Engineer: How does a nanobody grip a mostly helical surface where greasy side chains lie among charged ones? Our target is a ParB/Sulfiredoxin domain-containing protein from the Microgenomates group.

Target sequence: MIQELPPIIQQVGFDFPFDFENDPKKIWLIELPVFKIPIGRLTWHLETPFWSSENGYYDLSPKQLLESPELSPYHYQKTITANLDYPIDYVFYKGRDKIIDGLHRLTKANILGMEKVLVREVPLKTLLRVIGSL

Starting nanobody, numbered sequentially: QVQLVESGGGLVQAGGSLRLSCAASGYTSDVLVFGWFRQAPGKEREGVAAMPTKGGTPLYADSVKGRFTISRDKGKNTVYLQMDSLKPEDTATYYCAARTRSSPYGRYSQWGQGTQVTVSS

The predicted pose of the binder on its target:
């Protein structure tokens, strides 16, 4: 079952039923071109509470985690162990580049001061087909 | 403002070790992250290690993980980079950097002047 995303996440353009835990895995199976883009196209995600603290629900941004890593040992550990050889998957939707997988990789890349990140663009029609066909 | 001064660079043979120091002064309580960067001739500057000041395990670039260790002595306001098992490709100018509360978001705004590390084969 796919639950609706919280209003704060929908307000930034995730207003379709997307399962952040399971839907990215379906996209991994699709062959898409890999290339680099300026990190600045994606850094708006770092201030958005896409993560949950241990006692919260969509209440923790990557910026908050960096300032206080104890707010989520889980997300901090995933950030420090992220493998930057794997591309970030994003979709262009409603005027923004929106990460569908790879926020920990983006966060690590930002902390290490990288100017470009490795990505794959997921066409919107492809994304909707994959999540709608299941 | 935070001022950063690196020291400890030099010439070392492959397989050797060096320890870099970064003395921080000024409003050091404003620092959120200390980082070490390097730049080899003809290459872009790259981050090699980063340490949030409020806890958490440091982050490392994959190319140095397991060989480099960032650490901090709060009493001396000094950040260190211990570099072990050095390789010729580690040859670069090494910079200490800081992100503070006043830094533009996502950027290191305070930089040292650099110290040269040369690893001979």

Analyst: It must cover the nonpolar patches without stranding polar groups. All structures and binding outcomes here are computed, not measured.

Engineer: The first trial changes binder CDR2: Gly55 to Ala and Leu59 to Tyr. Gly55 grazes target Pro69; Leu59 rests against target Tyr76, Ile80, Lys108 and Ile111.

Analyst: The pair is predicted to bind far more weakly. Ala55 meets target Pro69 and Tyr76, while Tyr59 trades target Lys108 for Thr79. Added bulk may displace the loop, since binder Pro52 leaves target Tyr76.

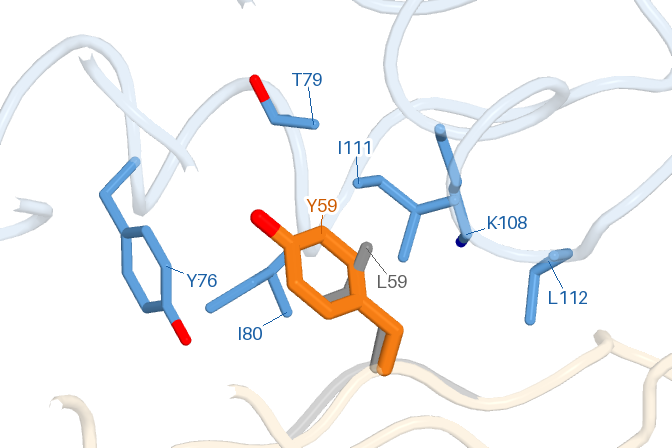
Leu59 to Tyr near target Tyr76, Ile80 and Ile111, with the old side chain gray, the new orange and target residues blue. Each close-up shows one of several predicted models, with close polar atoms joined by dashes; a bond that most other predictions lack is treated as absent in the text.

Engineer: What about Thr57 to Pro with Tyr108 to Arg? Thr57 touches target Ile80 and hydrogen-bonds through its backbone to target Tyr76; binder Tyr108 bonds to target Ile111's backbone.

Analyst: The prediction is about level, so the start remains the incumbent, our running best. Pro57 keeps the backbone bond, but Arg108 finds no lasting partner. New salt bridges, including binder Arg101 to target Glu67, may compensate.

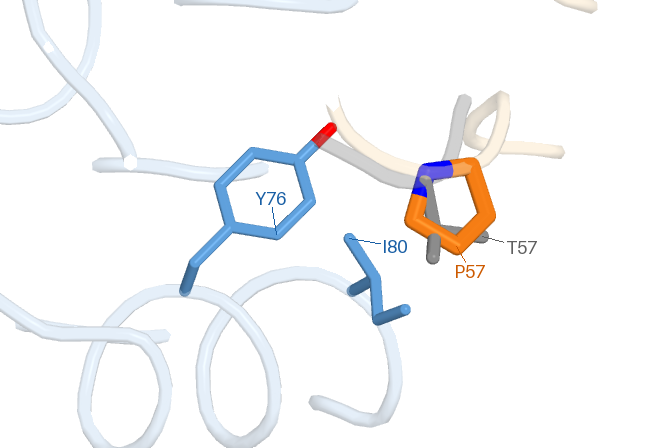
Thr57 to Pro beside target Tyr76 and Ile80.

Engineer: And Leu32 to Lys with Tyr108 to Ser? Leu32, in CDR1, brushes target Glu67; Tyr108 has its bond to target Ile111.

Analyst: They are heavily disfavored by the calculation, which cannot place the binder reliably. Serine is probably too short for that bond, but either substitution could be responsible.

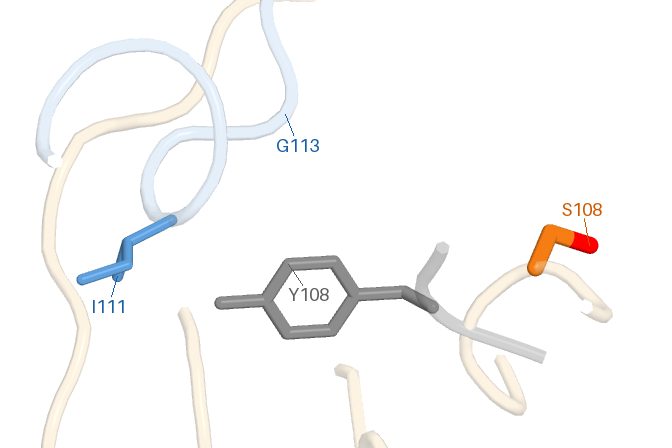
Tyr108 to Ser, overlaid on the earlier pose, near target Ile111 and Gly113.

Engineer: Suppose Tyr108 to Phe alone, removing the hydroxyl from the ring that reaches target Ile111?

Analyst: That is predicted to destabilize the complex. Phe108 lies against target Gly113 without the hydrogen bond, suggesting that the hydroxyl contributes something a bare ring cannot.

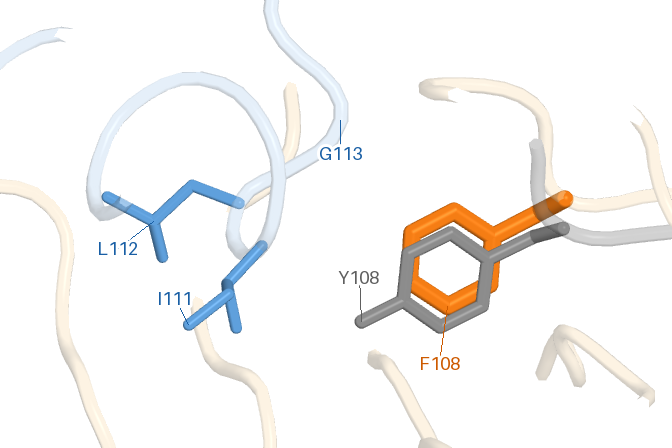
Tyr108 to Phe beside target Ile111, Leu112 and Gly113.

Engineer: Now Tyr105 to Phe together with Tyr108 to Phe? In CDR3, Tyr105 contacts target Leu46, Glu47 and Lys63, and Tyr108 bonds to target Ile111.

Analyst: This also comes out behind in the prediction. Phe105 keeps the same neighbors, so the missing bond at 108 could suffice to explain it.

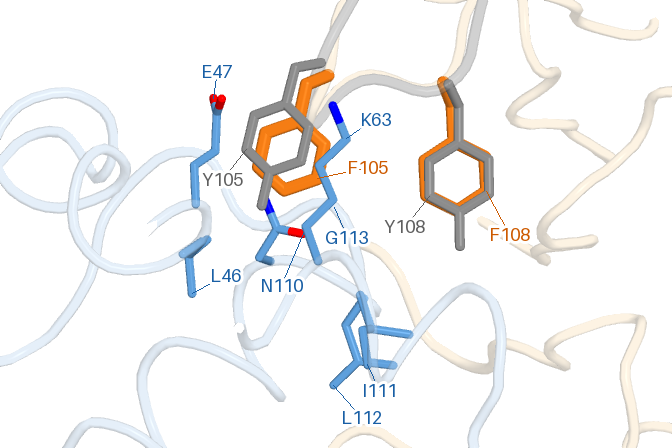
Tyr105 to Phe and Tyr108 to Phe, with target Leu46, Glu47, Lys63 and Ile111.

Engineer: What of Tyr105 to Leu, replacing the ring against target Leu46, Glu47 and Lys63?

Analyst: It is predicted to bind more tightly and becomes the incumbent. Leu105 touches target Thr43 and Glu47. A smaller aliphatic group may settle better against this helix, though the contacts alone don't explain the gain.

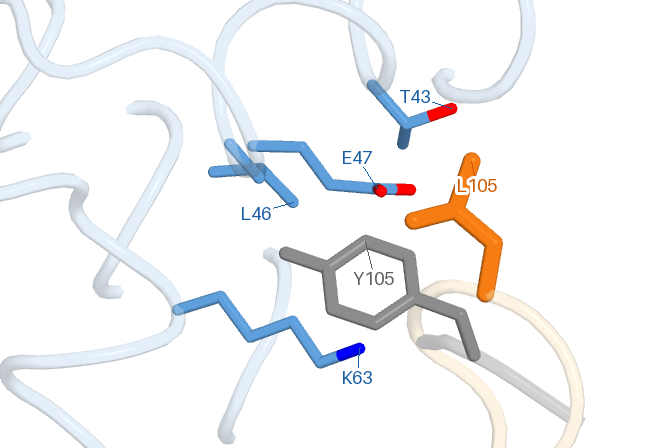
Tyr105 to Leu among target Thr43, Leu46, Glu47 and Lys63.

Engineer: Next, Pro52 to Gly and Gly106 to Glu? Pro52 now sits against target Pro69, Tyr76 and Ile111; Gly106 skims target Asn110.

Analyst: The calculation disfavors them. Glu106 hydrogen-bonds to target Thr43, but Gly52 makes no stable contact, and binder Val33 and Ala50 lose target Ile111. The lost nonpolar packing plausibly outweighs the new bond.

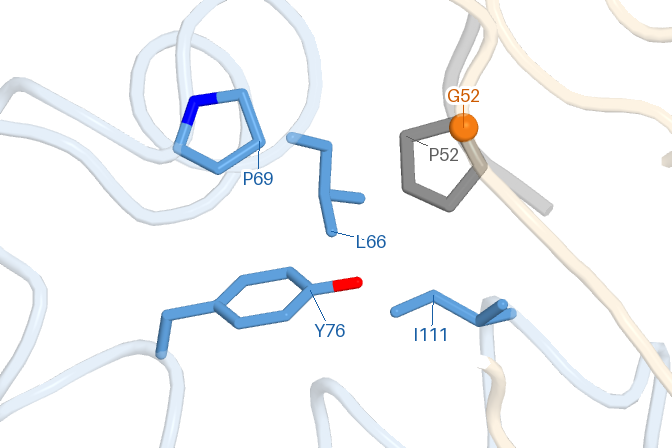
Pro52 to Gly near target Pro69, Tyr76 and Ile111.

Engineer: Consider Gly56 to Glu, Thr57 to Asp and Tyr108 to Leu. Gly56 grazes target Pro69 and Tyr76, Thr57 holds target Tyr76 and Ile80, and Tyr108 bonds to target Ile111.

Analyst: They come out far behind in the prediction, with no dependable arrangement of the complex. Carboxylates may be costly against that nonpolar patch, and leucine cannot supply tyrosine's hydrogen bond.

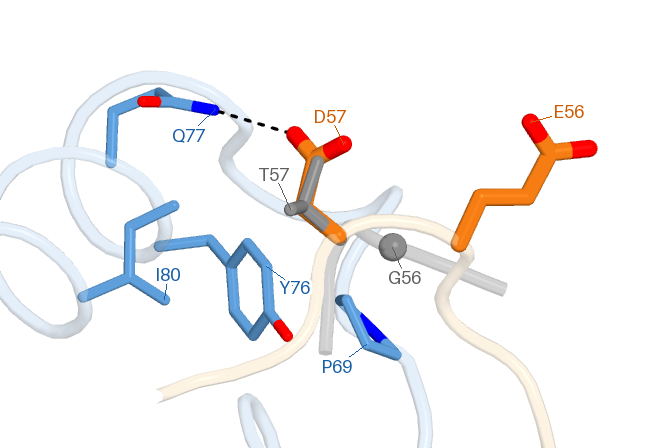
Gly56 to Glu and Thr57 to Asp near target Pro69, Tyr76 and Ile80.

Engineer: How about Leu32 to Arg, Arg99 to Ile and Tyr108 to Arg? The old residues respectively touch target Glu67, hydrogen-bond to target Asn110 and bond to target Ile111.

Analyst: Much weaker binding is predicted, and the placement is uncertain. Surrendering both hydrogen bonds may hurt, as may charge at 32; this trial cannot separate them.

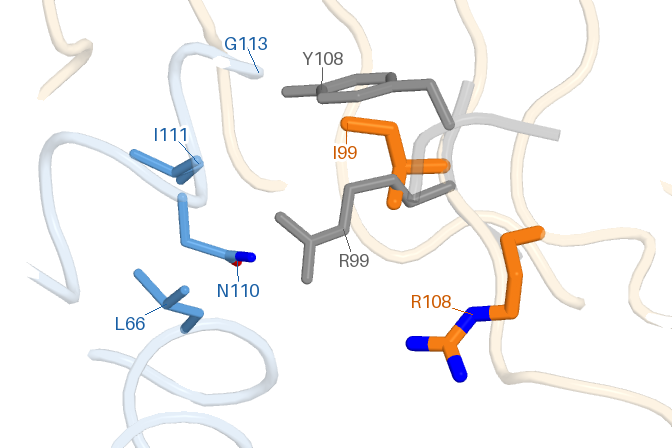
Tyr108 to Arg and Arg99 to Ile, overlaid on the earlier pose, near target Asn110 and Ile111.

Engineer: Then Gly55 to Asp with Pro58 to Val? They lightly touch target Pro69 and Tyr76, respectively.

Analyst: These are predicted to destabilize the complex severely, leaving no trustworthy pose. Glycine and proline may matter here for loop shape. Both trials replacing Gly55 fare badly, though neither isolates it.

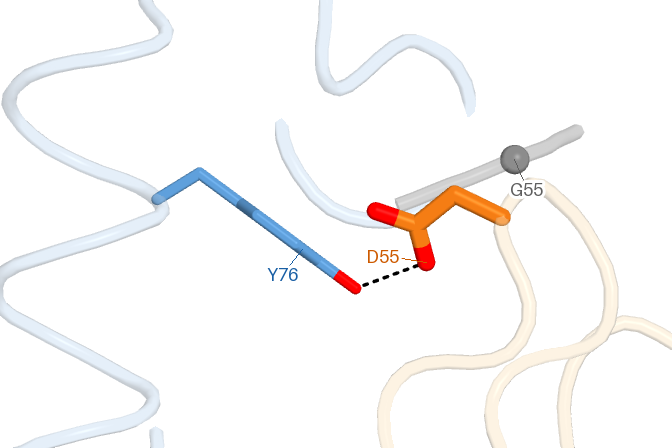
Gly55 to Asp near target Tyr76.

Engineer: What happens with Leu59 to Ala and Leu105 to Pro? Leu59 covers target Tyr76, Thr79, Ile80 and Ile111; Leu105 meets target Thr43 and Glu47.

Analyst: Predicted binding hardly changes, and the incumbent stays. Ala59 only brushes the patch, while Pro105 retains target Glu47. A new hydrogen bond from binder Lys54 to target Ser68 may offset the thinner packing.

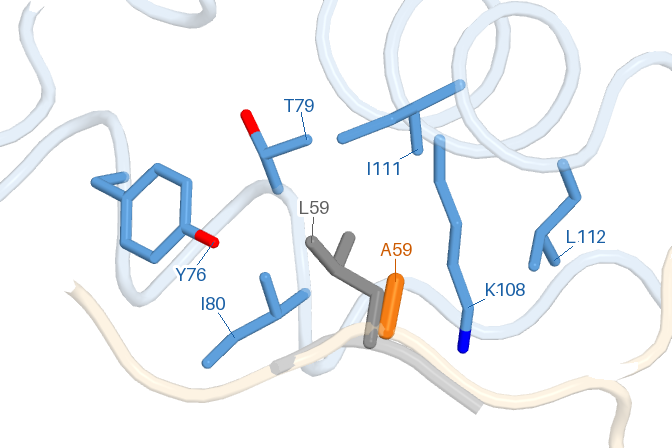
Leu59 to Ala facing target Tyr76, Ile80 and Ile111.

Engineer: And Leu105 to Met alone, at that contact with target Thr43 and Glu47?

Analyst: The calculation finds little difference, so leucine stays. Met105 reaches target Leu46 and Glu47, suggesting that either aliphatic chain serves.

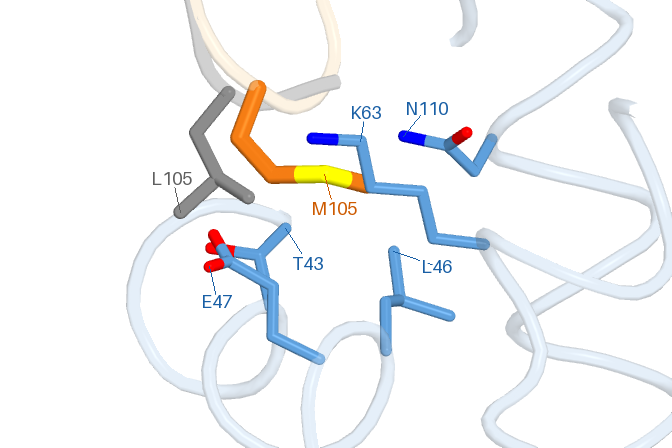
Leu105 to Met near target Thr43, Leu46 and Glu47.

Engineer: Take Gly56 to Leu, Leu59 to Pro and Leu105 to Tyr. Gly56 skims target Pro69 and Tyr76, Leu59 covers the patch around target Ile80, and Leu105 touches target Thr43 and Glu47.

Analyst: It is roughly a predicted tie, and none is kept. Leu56 grazes target Tyr76, Pro59 contacts target Ile80, Lys108, Ile111 and Leu112, and Tyr105 regains its original neighbors. A new backbone bond from binder Tyr60 to target Lys108 may help balance tyrosine's return.

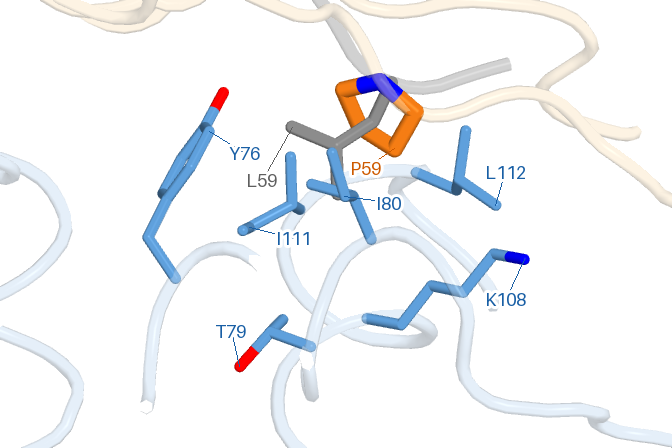
Leu59 to Pro among target Ile80, Lys108, Ile111 and Leu112.

Engineer: What about Leu32 to Ile and Gly106 to Leu? Leu32 leans on target Glu67, and Gly106 just reaches target Asn110.

Analyst: The calculation favors this pair, making it the incumbent. Ile32 keeps target Glu67, while Leu106 nestles against target Leu46 and Lys63 and forms a backbone hydrogen bond to target Asn110. Filling that space is a plausible cause, although neither substitution is tested alone.

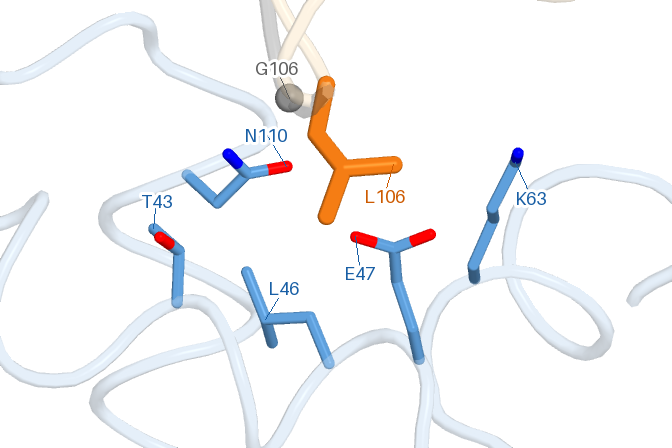
Gly106 to Leu near target Leu46, Lys63 and Asn110.

Engineer: And Ile32 to Leu, Arg99 to Ile and Pro104 to Arg? Ile32 touches target Glu67, Arg99 hydrogen-bonds to target Asn110, and Pro104 has no persistent contact.

Analyst: Together they are predicted to bind more tightly, and all are kept. Leu32 retains target Glu67, Ile99 merely brushes target Asn110, and Arg104 grazes target Glu47. Charge attraction there, or a new hydrogen bond from binder Thr57 to target Tyr76, may help, but the contacts leave the gain unclear.

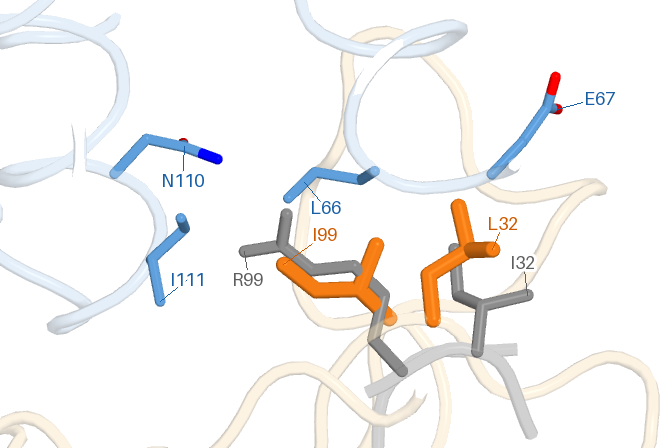
Ile32 to Leu and Arg99 to Ile near target Glu67 and Asn110.

Engineer: Which design is best overall?

Analyst: That one, carrying Ile99, Arg104, Leu105 and Leu106. It is predicted to bind far more tightly than the start, with a confidently modelled interface.

Final nanobody: QVQLVESGGGLVQAGGSLRLSCAASGYTSDVLVFGWFRQAPGKEREGVAAMPTKGGTPLYADSVKGRFTISRDKGKNTVYLQMDSLKPEDTATYYCAAITRSSRLLRYSQWGQGTQVTVSS

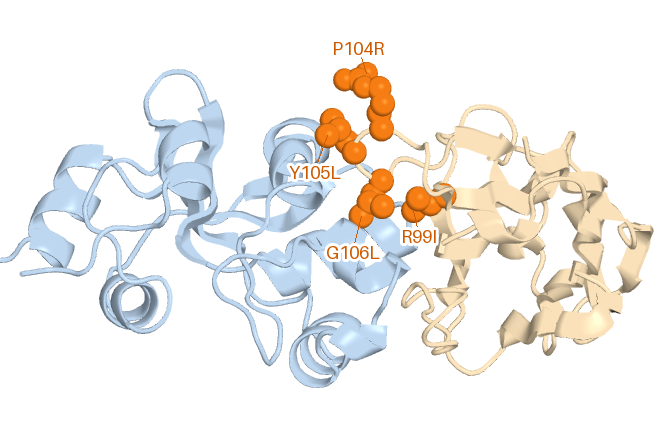
The final complex, with target pale blue, binder pale orange and side chains differing from the start as orange spheres.

Engineer: So what does this target want?

Analyst: The predictions favor aliphatic side chains at binder 105 and 106, against target Leu46, Glu47 and Lys63, and tyrosine at binder 108, bonding to target Ile111's backbone. Binder Thr57 and Leu59 cover the patch around target Tyr76, Ile80 and Ile111, where compact, uncharged residues seem tolerated. Binder Arg101 pairs with target Glu67, while Arg99's hydrogen bonding appears dispensable.

They argue against removing Tyr108's hydroxyl. On evidence from combined substitutions only, they also discourage replacing binder Pro52 or Gly55, a bulky ring at 59, acids at 55 to 57, and positive charge at 32.